A phenylalanine sat in a loop near the N terminus of the target, a DUF413 domain-containing protein from Aeromonadales. Its aromatic ring stood out between polar neighbors, with several arginines a little further along the chain.

Target sequence: MSFESEKPFNDFQHFARGIRRSGEFSIRESNLLEQCGTAMMELHKGIRKPKDETEEVFLKQLNSAEVITDPYAKVFKKYLQVIQPRHLHRLCSVGSDDDIGDFNSSSSSEDSNID

The starting binder was a helical miniprotein of 72 residues: QFLLNEEIARAFMRWARDEVRDMRRDGALSPADVARFRRKVRAVAEQNFPTPRIARRYAARVLRTVDRLLNQ

Folding the sequences together gives this model.
């Protein structure tokens, strides 16, 4: 079975009520992310290799600049876009890079503030 | 990211309460349904907290609330 994982996917860091009740995803999209999202993330990060053609197509389309037709890649790319710091670009335009340097770069953290 | 385990724990608890509400609404309350949900709670905790030890602690807290709600 494609996208097998023992762990359901959720992201409380970005969604205070979980993915399904975030208002960003349809029921079908949310179920797909909850069921397959852990495997999708592992494939995206390179932690695991695609094991079949379905997973290979997912990665190919996810990494492509072309229009995505694969339903797994479409939903996962949407998830990645929703959690992007550009979702908070208004804050980046107003604040300094150090304080609002988004999730991908140094941002204010408990350790930074304490030290 | 300036997020505390406590903020994640609050979201986790809120998510769990919402799931129980949906289970009641849908009538998905068989012993098998409950057992599957308890496993999901543990797995979701492991995904969202920094260590397995911390994840088990917060999962246990959430599961006590889940059990109480399902006995109402």
């Amino acid at each position: 079975m494609s996208f097998e994982s023992e762990k359901p996917f959720n992201d409380f860091q970005h969604f205070a009520r979980g993915i399904r009740r975030s208002g960003e995803f349809s029921i079908r999209e949310s179920n797909l992310l909850e069921q397959c999202g852990t495997a999708m993330m592992e494939l995206h990060k390179g932690i695991r290799k695609p094991k079949d053609e379905t997973e290979e197509v997912f990665l190919k389309q996810l990494n492509s600049a072309e229009v995505i037709t694969d339903p797994y890649a479409k939903v996962f790319k949407k998830y990645l876009q929703v959690i992007q710091p550009r979702h908070l670009h208004r804050l980046c335009s107003v604040g300094s890079d150090d304080d609002i340097g988004d999730f991908n770069s140094s941002s204010s953290s408990e350790d930074s503030n304490i030290d | 990211q300036f997020l505390l385990n406590e903020e994640i724990a609050r979201a986790f608890m809120r998510w769990a309460r919402d799931e129980v509400r949906d289970m009641r609404r849908d009538g998905a309350l068989s012993p098998a349904d409950v057992a599957r949900f308890r496993r999901k709670v543990r797995a979701v905790a492991e995904q969202n907290f920094p260590t397995p030890r911390i994840a088990r602690r917060y999962a246990a807290r959430v599961l006590r609330t889940v059990d109480r709600l399902l006995n109402q």

Structures and outcomes here were computed rather than measured, so every verdict on binding is a prediction. A script chose each candidate's binder mutations and applied them to the parent, the best design so far. The first parent, the starting binder, could not be placed reliably on the target.

## Candidate 1

Changing F to L at position 2, L to F at 3, A to L at 11 and D to P at 22 was predicted to be deleterious. Proline could have disturbed the binder's first helix, but with no reliable pose before or after, contacts could not explain the result.

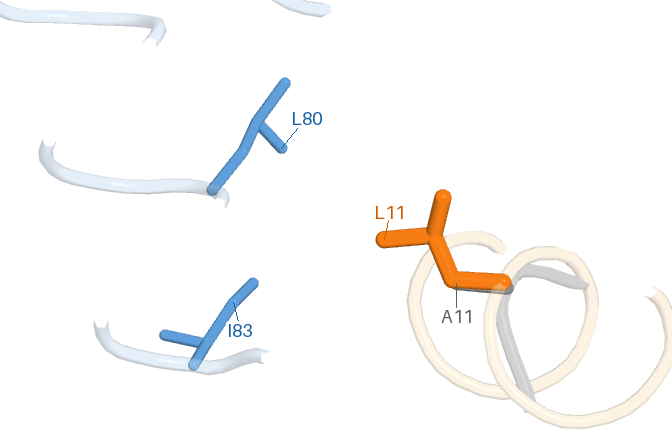
A to L at position 11 near target L80 and I83, with the old side chain gray, the new one orange and target residues blue. Here and below, any dashes link polar atoms that lie close in one sampled model; the description keeps to bonds found in a majority of the models.

## Candidate 2

Q to T at position 1, A to G at 11, E to M at 19 and Q to M at 47 were together predicted to be deleterious. The binder's placement stayed uncertain. Glycine tends to loosen helices, which may have mattered at position 11.

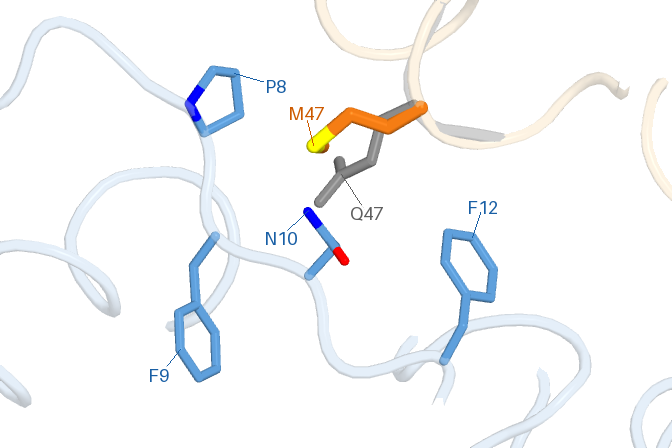
Q to M at position 47, with target P8, F9, N10 and F12.

## Candidate 3

Pairing W to D at position 15 with N to R at 48 was predicted to be deleterious. Both mutations put charges at previously uncharged helical positions, though no dependable contacts showed what those charges faced.

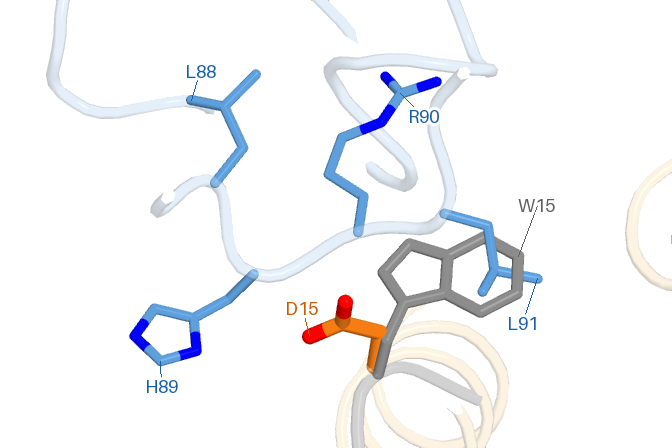
W to D at position 15, with target L88, H89, R90 and L91.

## Candidate 4

This candidate combined F to H at position 2, A to V at 11, D to K at 22 and A to K at 43, and the predicted effect was deleterious. The binder became more positive and still lacked a settled pose, leaving the cause open.

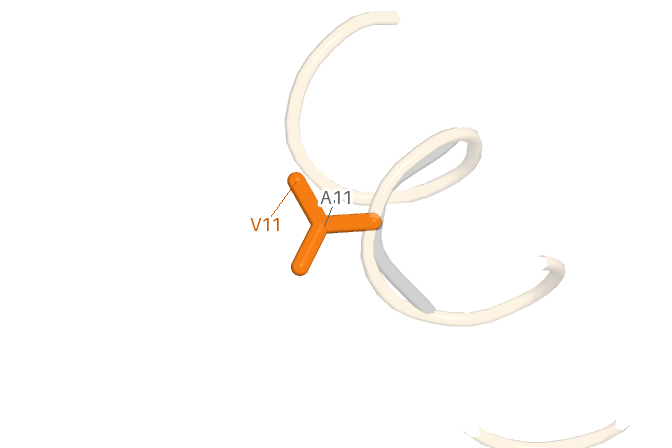
A to V at position 11, with no target residue close enough to draw.

## Candidate 5

F to N at position 2 and D to Q at 18 were predicted to be deleterious as a pair. Amides replaced an aromatic ring and a negative charge, but the complex was too uncertain to implicate either loss.

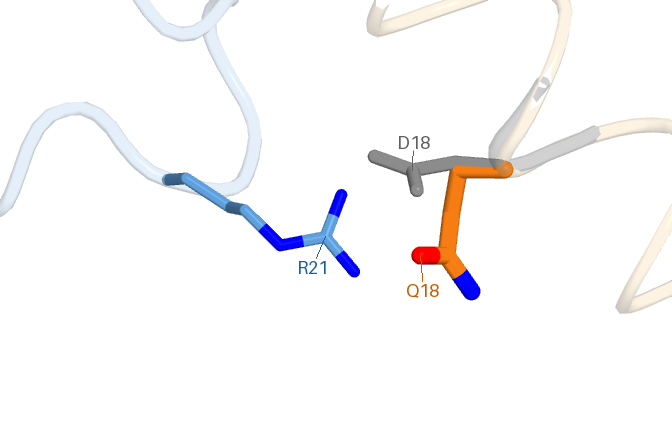
D to Q at position 18, with target R21.

## Candidate 6

For D to Y at position 18 with E to Q at 19, the prediction was deleterious. Removing adjacent acids might have reduced attraction to the target's arginines, although there was no trustworthy pose to support that idea.

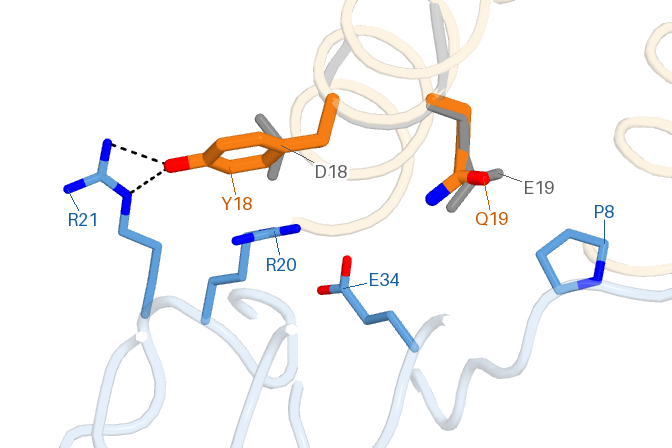
D to Y at position 18 and E to Q at 19, with target P8, R20, R21 and E34.

## Candidate 7

F to R at position 2, W to M at 15, V to F at 44 and Q to L at 47 made a set predicted to be deleterious. The first helix lost an aromatic ring while the second gained one. With docking unresolved, their effects could not be separated.

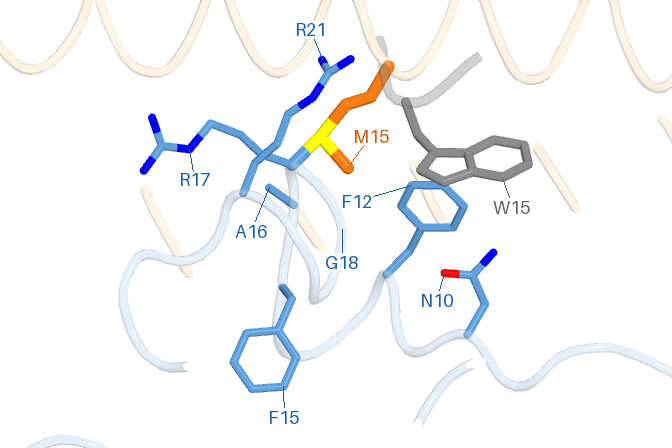
W to M at position 15, with target residues including F12, A16 and R17.

## Candidate 8

Mutating F to L at position 12 and W to S at 15 was predicted to be deleterious. The first helix gave up much of its nonpolar surface at these positions, a possible cost that no reliable contacts could confirm.

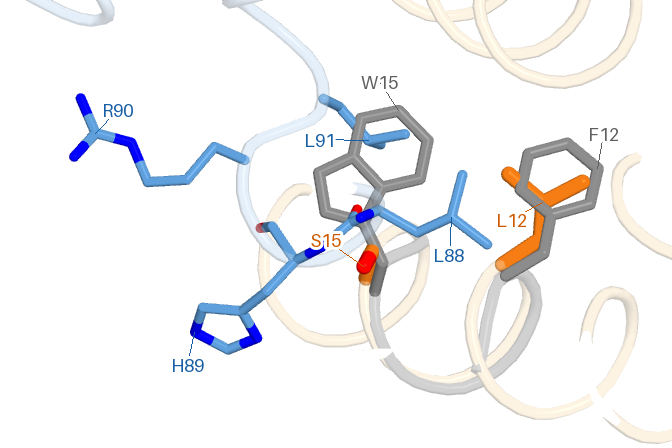
W to S at position 15 and F to L at 12, with target L88, H89, R90 and L91.

## Candidate 9

Together, F to E at position 2, D to Y at 18, E to Q at 19 and R to E at 21 were predicted to be deleterious. Acids disappeared from two positions and appeared at two others, without yielding a credible pose to interpret.

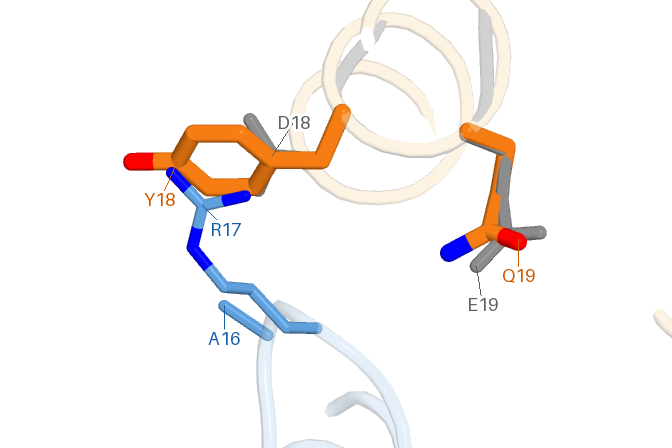
D to Y at position 18 and E to Q at 19, with target A16 and R17.

## Candidate 10

The combination of L to G at position 3, F to W at 12 and R to M at 14 was predicted to be deleterious. The first helix gained a larger ring and lost a charge, but its partners on the target remained unclear.

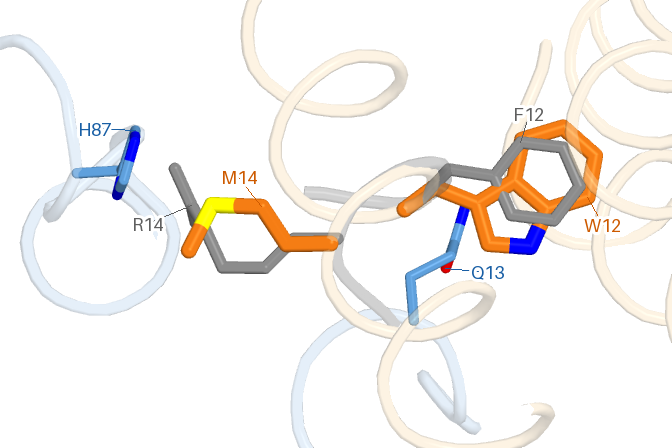
R to M at position 14 and F to W at 12, with target Q13 and H87.

## Candidate 11

L to K at position 3, L to I at 4 and D to S at 22 were predicted to be deleterious. No well-defined interface was available to explain why, and the starting binder remained the parent.

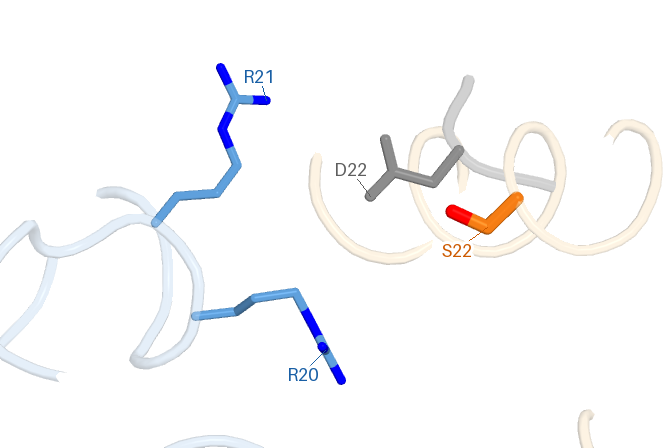
D to S at position 22, with target R20 and R21.

## Candidate 12

Changing R to D at position 14, D to Q at 22 and V to Y at 44 was predicted to be strongly beneficial. The binder now had a defined pose. Its Y44, on the second helix, lay against target loop residues P8, F9, N10 and F12. On the first helix, D14 formed a salt bridge with target R17, while Q22 only grazed target R21.

A side chain longer than valine plausibly reached this largely nonpolar patch better, although no mutation was tested alone. All three were carried forward in the new parent.

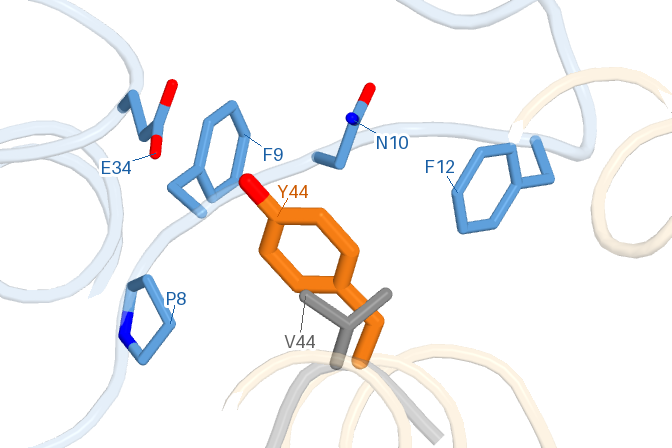
V to Y at position 44, with target P8, F9, N10, F12 and E34.

## Candidate 13

W to F at position 15 with Q to E at 22 was predicted to be strongly deleterious. In the parent, binder W15 rested against target F12 and binder Q22 brushed target R21; the variant had no dependable pose. An acid should suit a nearby arginine, so the smaller ring at 15 seemed the likelier problem, though the pairing left that unproven.

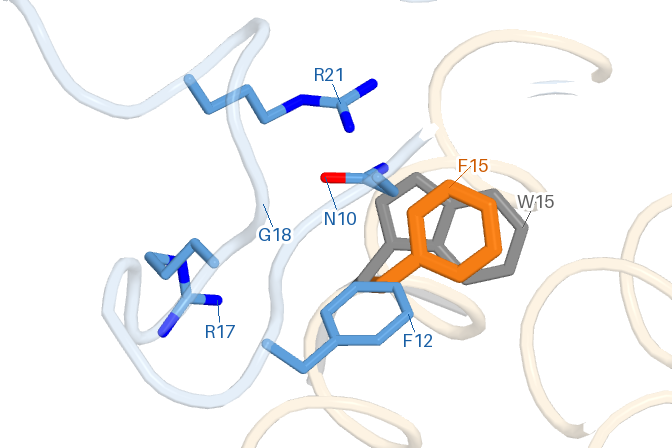
W to F at position 15, with target N10, F12, R17, G18 and R21.

## Candidate 14

For A to I at position 11, D to Y at 18 and E to K at 19, the predicted effect was strongly deleterious. The parent's A11 had nestled against target F12 and A16, while its D18 and E19 made salt bridges with target R17 and R21, respectively. The variant could no longer be placed with confidence. Isoleucine may have crowded a close fit, and replacing the acids, one with a positive lysine, probably suited the arginines poorly.

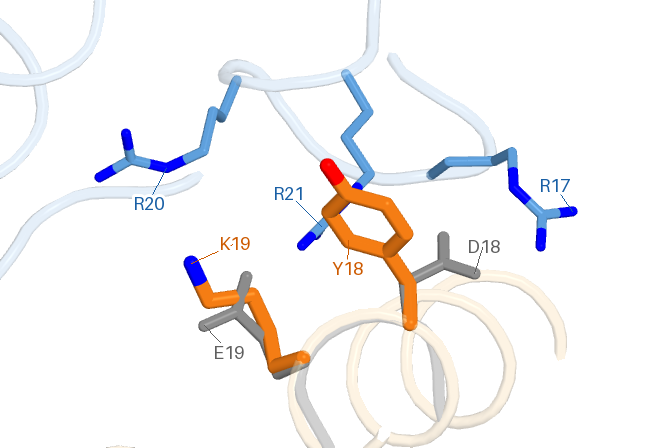
D to Y at position 18 and E to K at 19, with target R17, R20 and R21.

## Candidate 15

D to R at position 14 and Y to F at 44 were predicted to be beneficial, and this candidate became the parent. Binder F44 kept the contacts with target P8, F9, N10 and F12 and also met target E34, suggesting that the tyrosine hydroxyl was dispensable.

Binder R14, the starting residue, gave up the salt bridge and brought a positive charge near target R17. In exchange, it lay along target A16 and R17 and hydrogen bonded to the A16 backbone. Those contacts may have offset the repulsion, or the gain may have come from position 44.

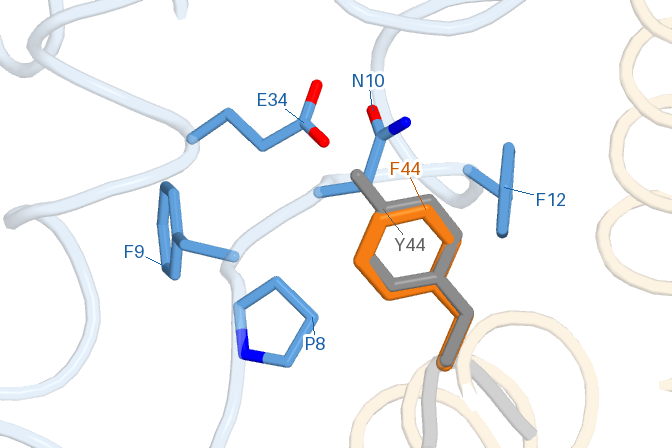
Y to F at position 44, with target P8, F9, N10, F12 and E34.

## Candidate 16

The set of F to M at position 12, M to E at 13, Q to D at 22 and F to L at 44 was predicted to be beneficial. Binder D22 made a salt bridge with target R21, which glutamine had scarcely reached. Binder M12 preserved the contact with target F12, and position 13 had no consistent partner before or after.

Binder L44 still covered target P8, F9, N10 and F12 but no longer met E34, while binder K40 traded a salt bridge with target E34 for contact with target P8. The new charge pair at 22 was a plausible contributor, though not an isolated one. All four mutations passed into the parent.

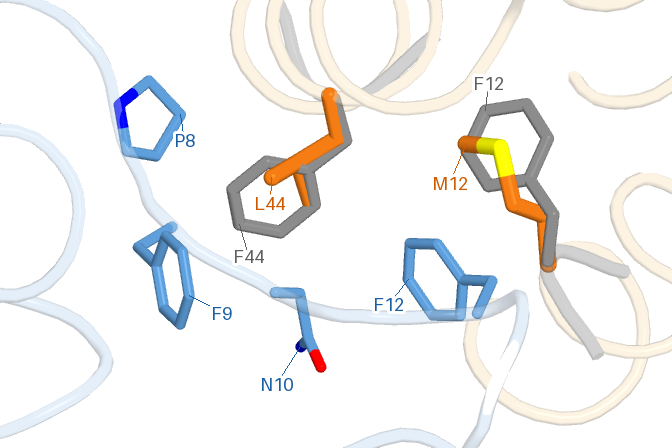
F to L at position 44 and F to M at 12, with target P8, F9, N10 and F12.

## Candidate 17

Introducing A to W at position 11, D to R at 18 and L to E at 44 was predicted to be strongly deleterious. The pose became unreliable, and any of the three could have been responsible. Tryptophan added bulk where alanine had fitted against target F12 and A16, arginine reversed the charge that had paired with target R17, and glutamate put a charge where leucine had covered the nonpolar patch.

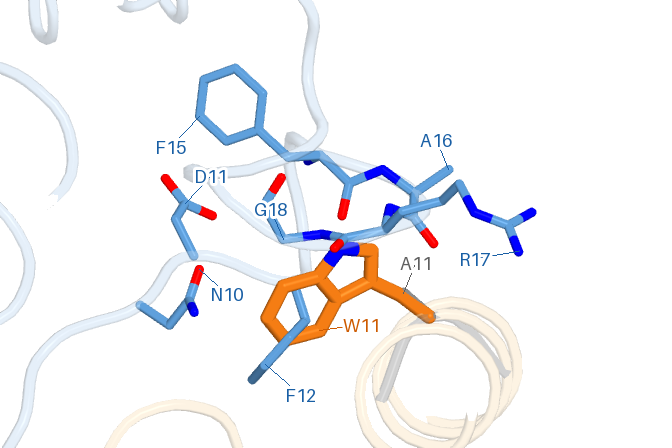
A to W at position 11, with target residues including F12, F15 and A16.

## Candidate 18

L to F at position 4 plus M to G at 12 was predicted to be strongly deleterious. The binder shifted: its F4 lost leucine's contact with target Q13, and its G12 merely skimmed target A16, whereas methionine had pressed against target F12.

Binder I8 lost target F12 and Q13, and binder A11 also lost that ring. Meanwhile, binder W15 met target R17, and binder E19 approached the similarly charged target E34. Removing the side chain at 12 may have undone the cluster around target F12, though position 4 could also have contributed.

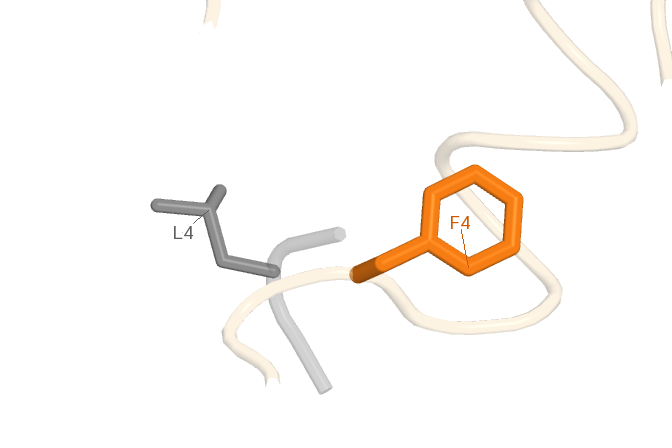
L to F at position 4, with no target residue close enough to draw.

## Candidate 19

Q to S at position 1, E to R at 7, N to Q at 48 and L to A at 69 were predicted to be roughly neutral, so the parent was kept. Binder Q48 preserved asparagine's hydrogen bonds to the backbone of target N10 and F12, consistent with either amide serving there.

Position 1 lost a faint contact with target S108, position 7 gained faint ones with target F12 and Q13, and position 69 had no steady partner either way. Binder Q47 lost hydrogen bonds to target T38 and the P8 backbone, with no evident net cost.

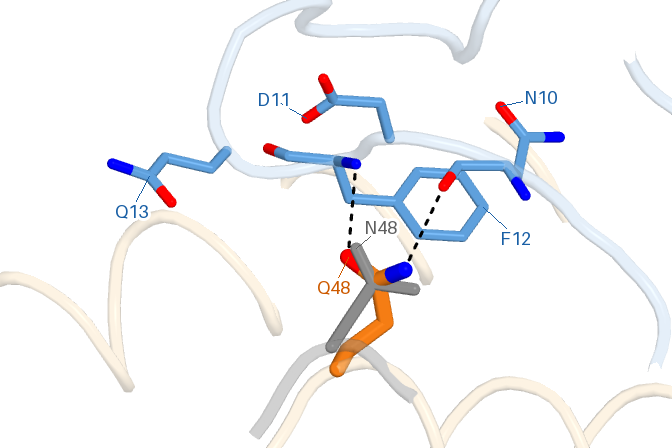
N to Q at position 48, with target N10, D11, F12 and Q13.

## What the predictions favored

Candidate 16 was the best design overall: QFLLNEEIARAMERWARDEVRDMRRDGALSPADVARFRRKVRALAEQNFPTPRIARRYAARVLRTVDRLLNQ

It had a confidently modeled interface and was predicted to be far better than the start. Since positions 14 and 22 had reverted, it differed only by F to M at position 12, M to E at 13 and V to L at 44.

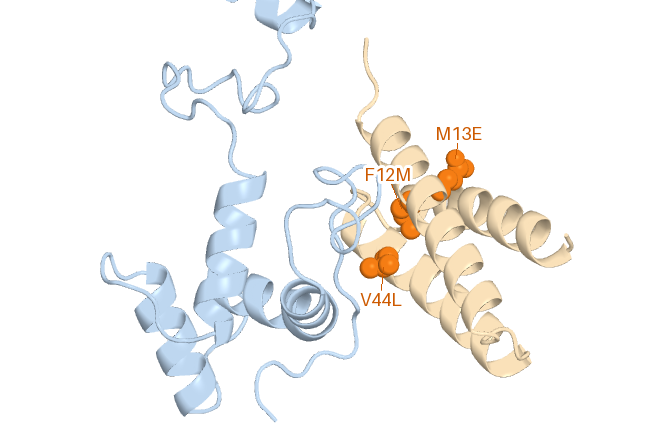
The final complex, with the target pale blue, the binder pale orange and side chains that differ from the start as orange spheres.

The predictions favored a nonpolar cradle for target F12, built from binder I8, a small A11, M12, a large W15 and L44. Tyrosine, phenylalanine and leucine at 44 all covered the neighboring target loop, so reach seemed more important than aromaticity, though phenylalanine did not rescue candidate 7. Beside this cradle, amides at binder positions 47 and 48 hydrogen bonded to the target backbone, as did binder R14. Acids at 18, 19 and 22 complemented target R17, R20 and R21.

Because mutations came in groups, the cautions remained inferences. The predictions disfavored sets that added bulk at 11, put glycine at 12, shrank the tryptophan at 15, charged position 44, or removed or reversed the negative charges at 18 and 19.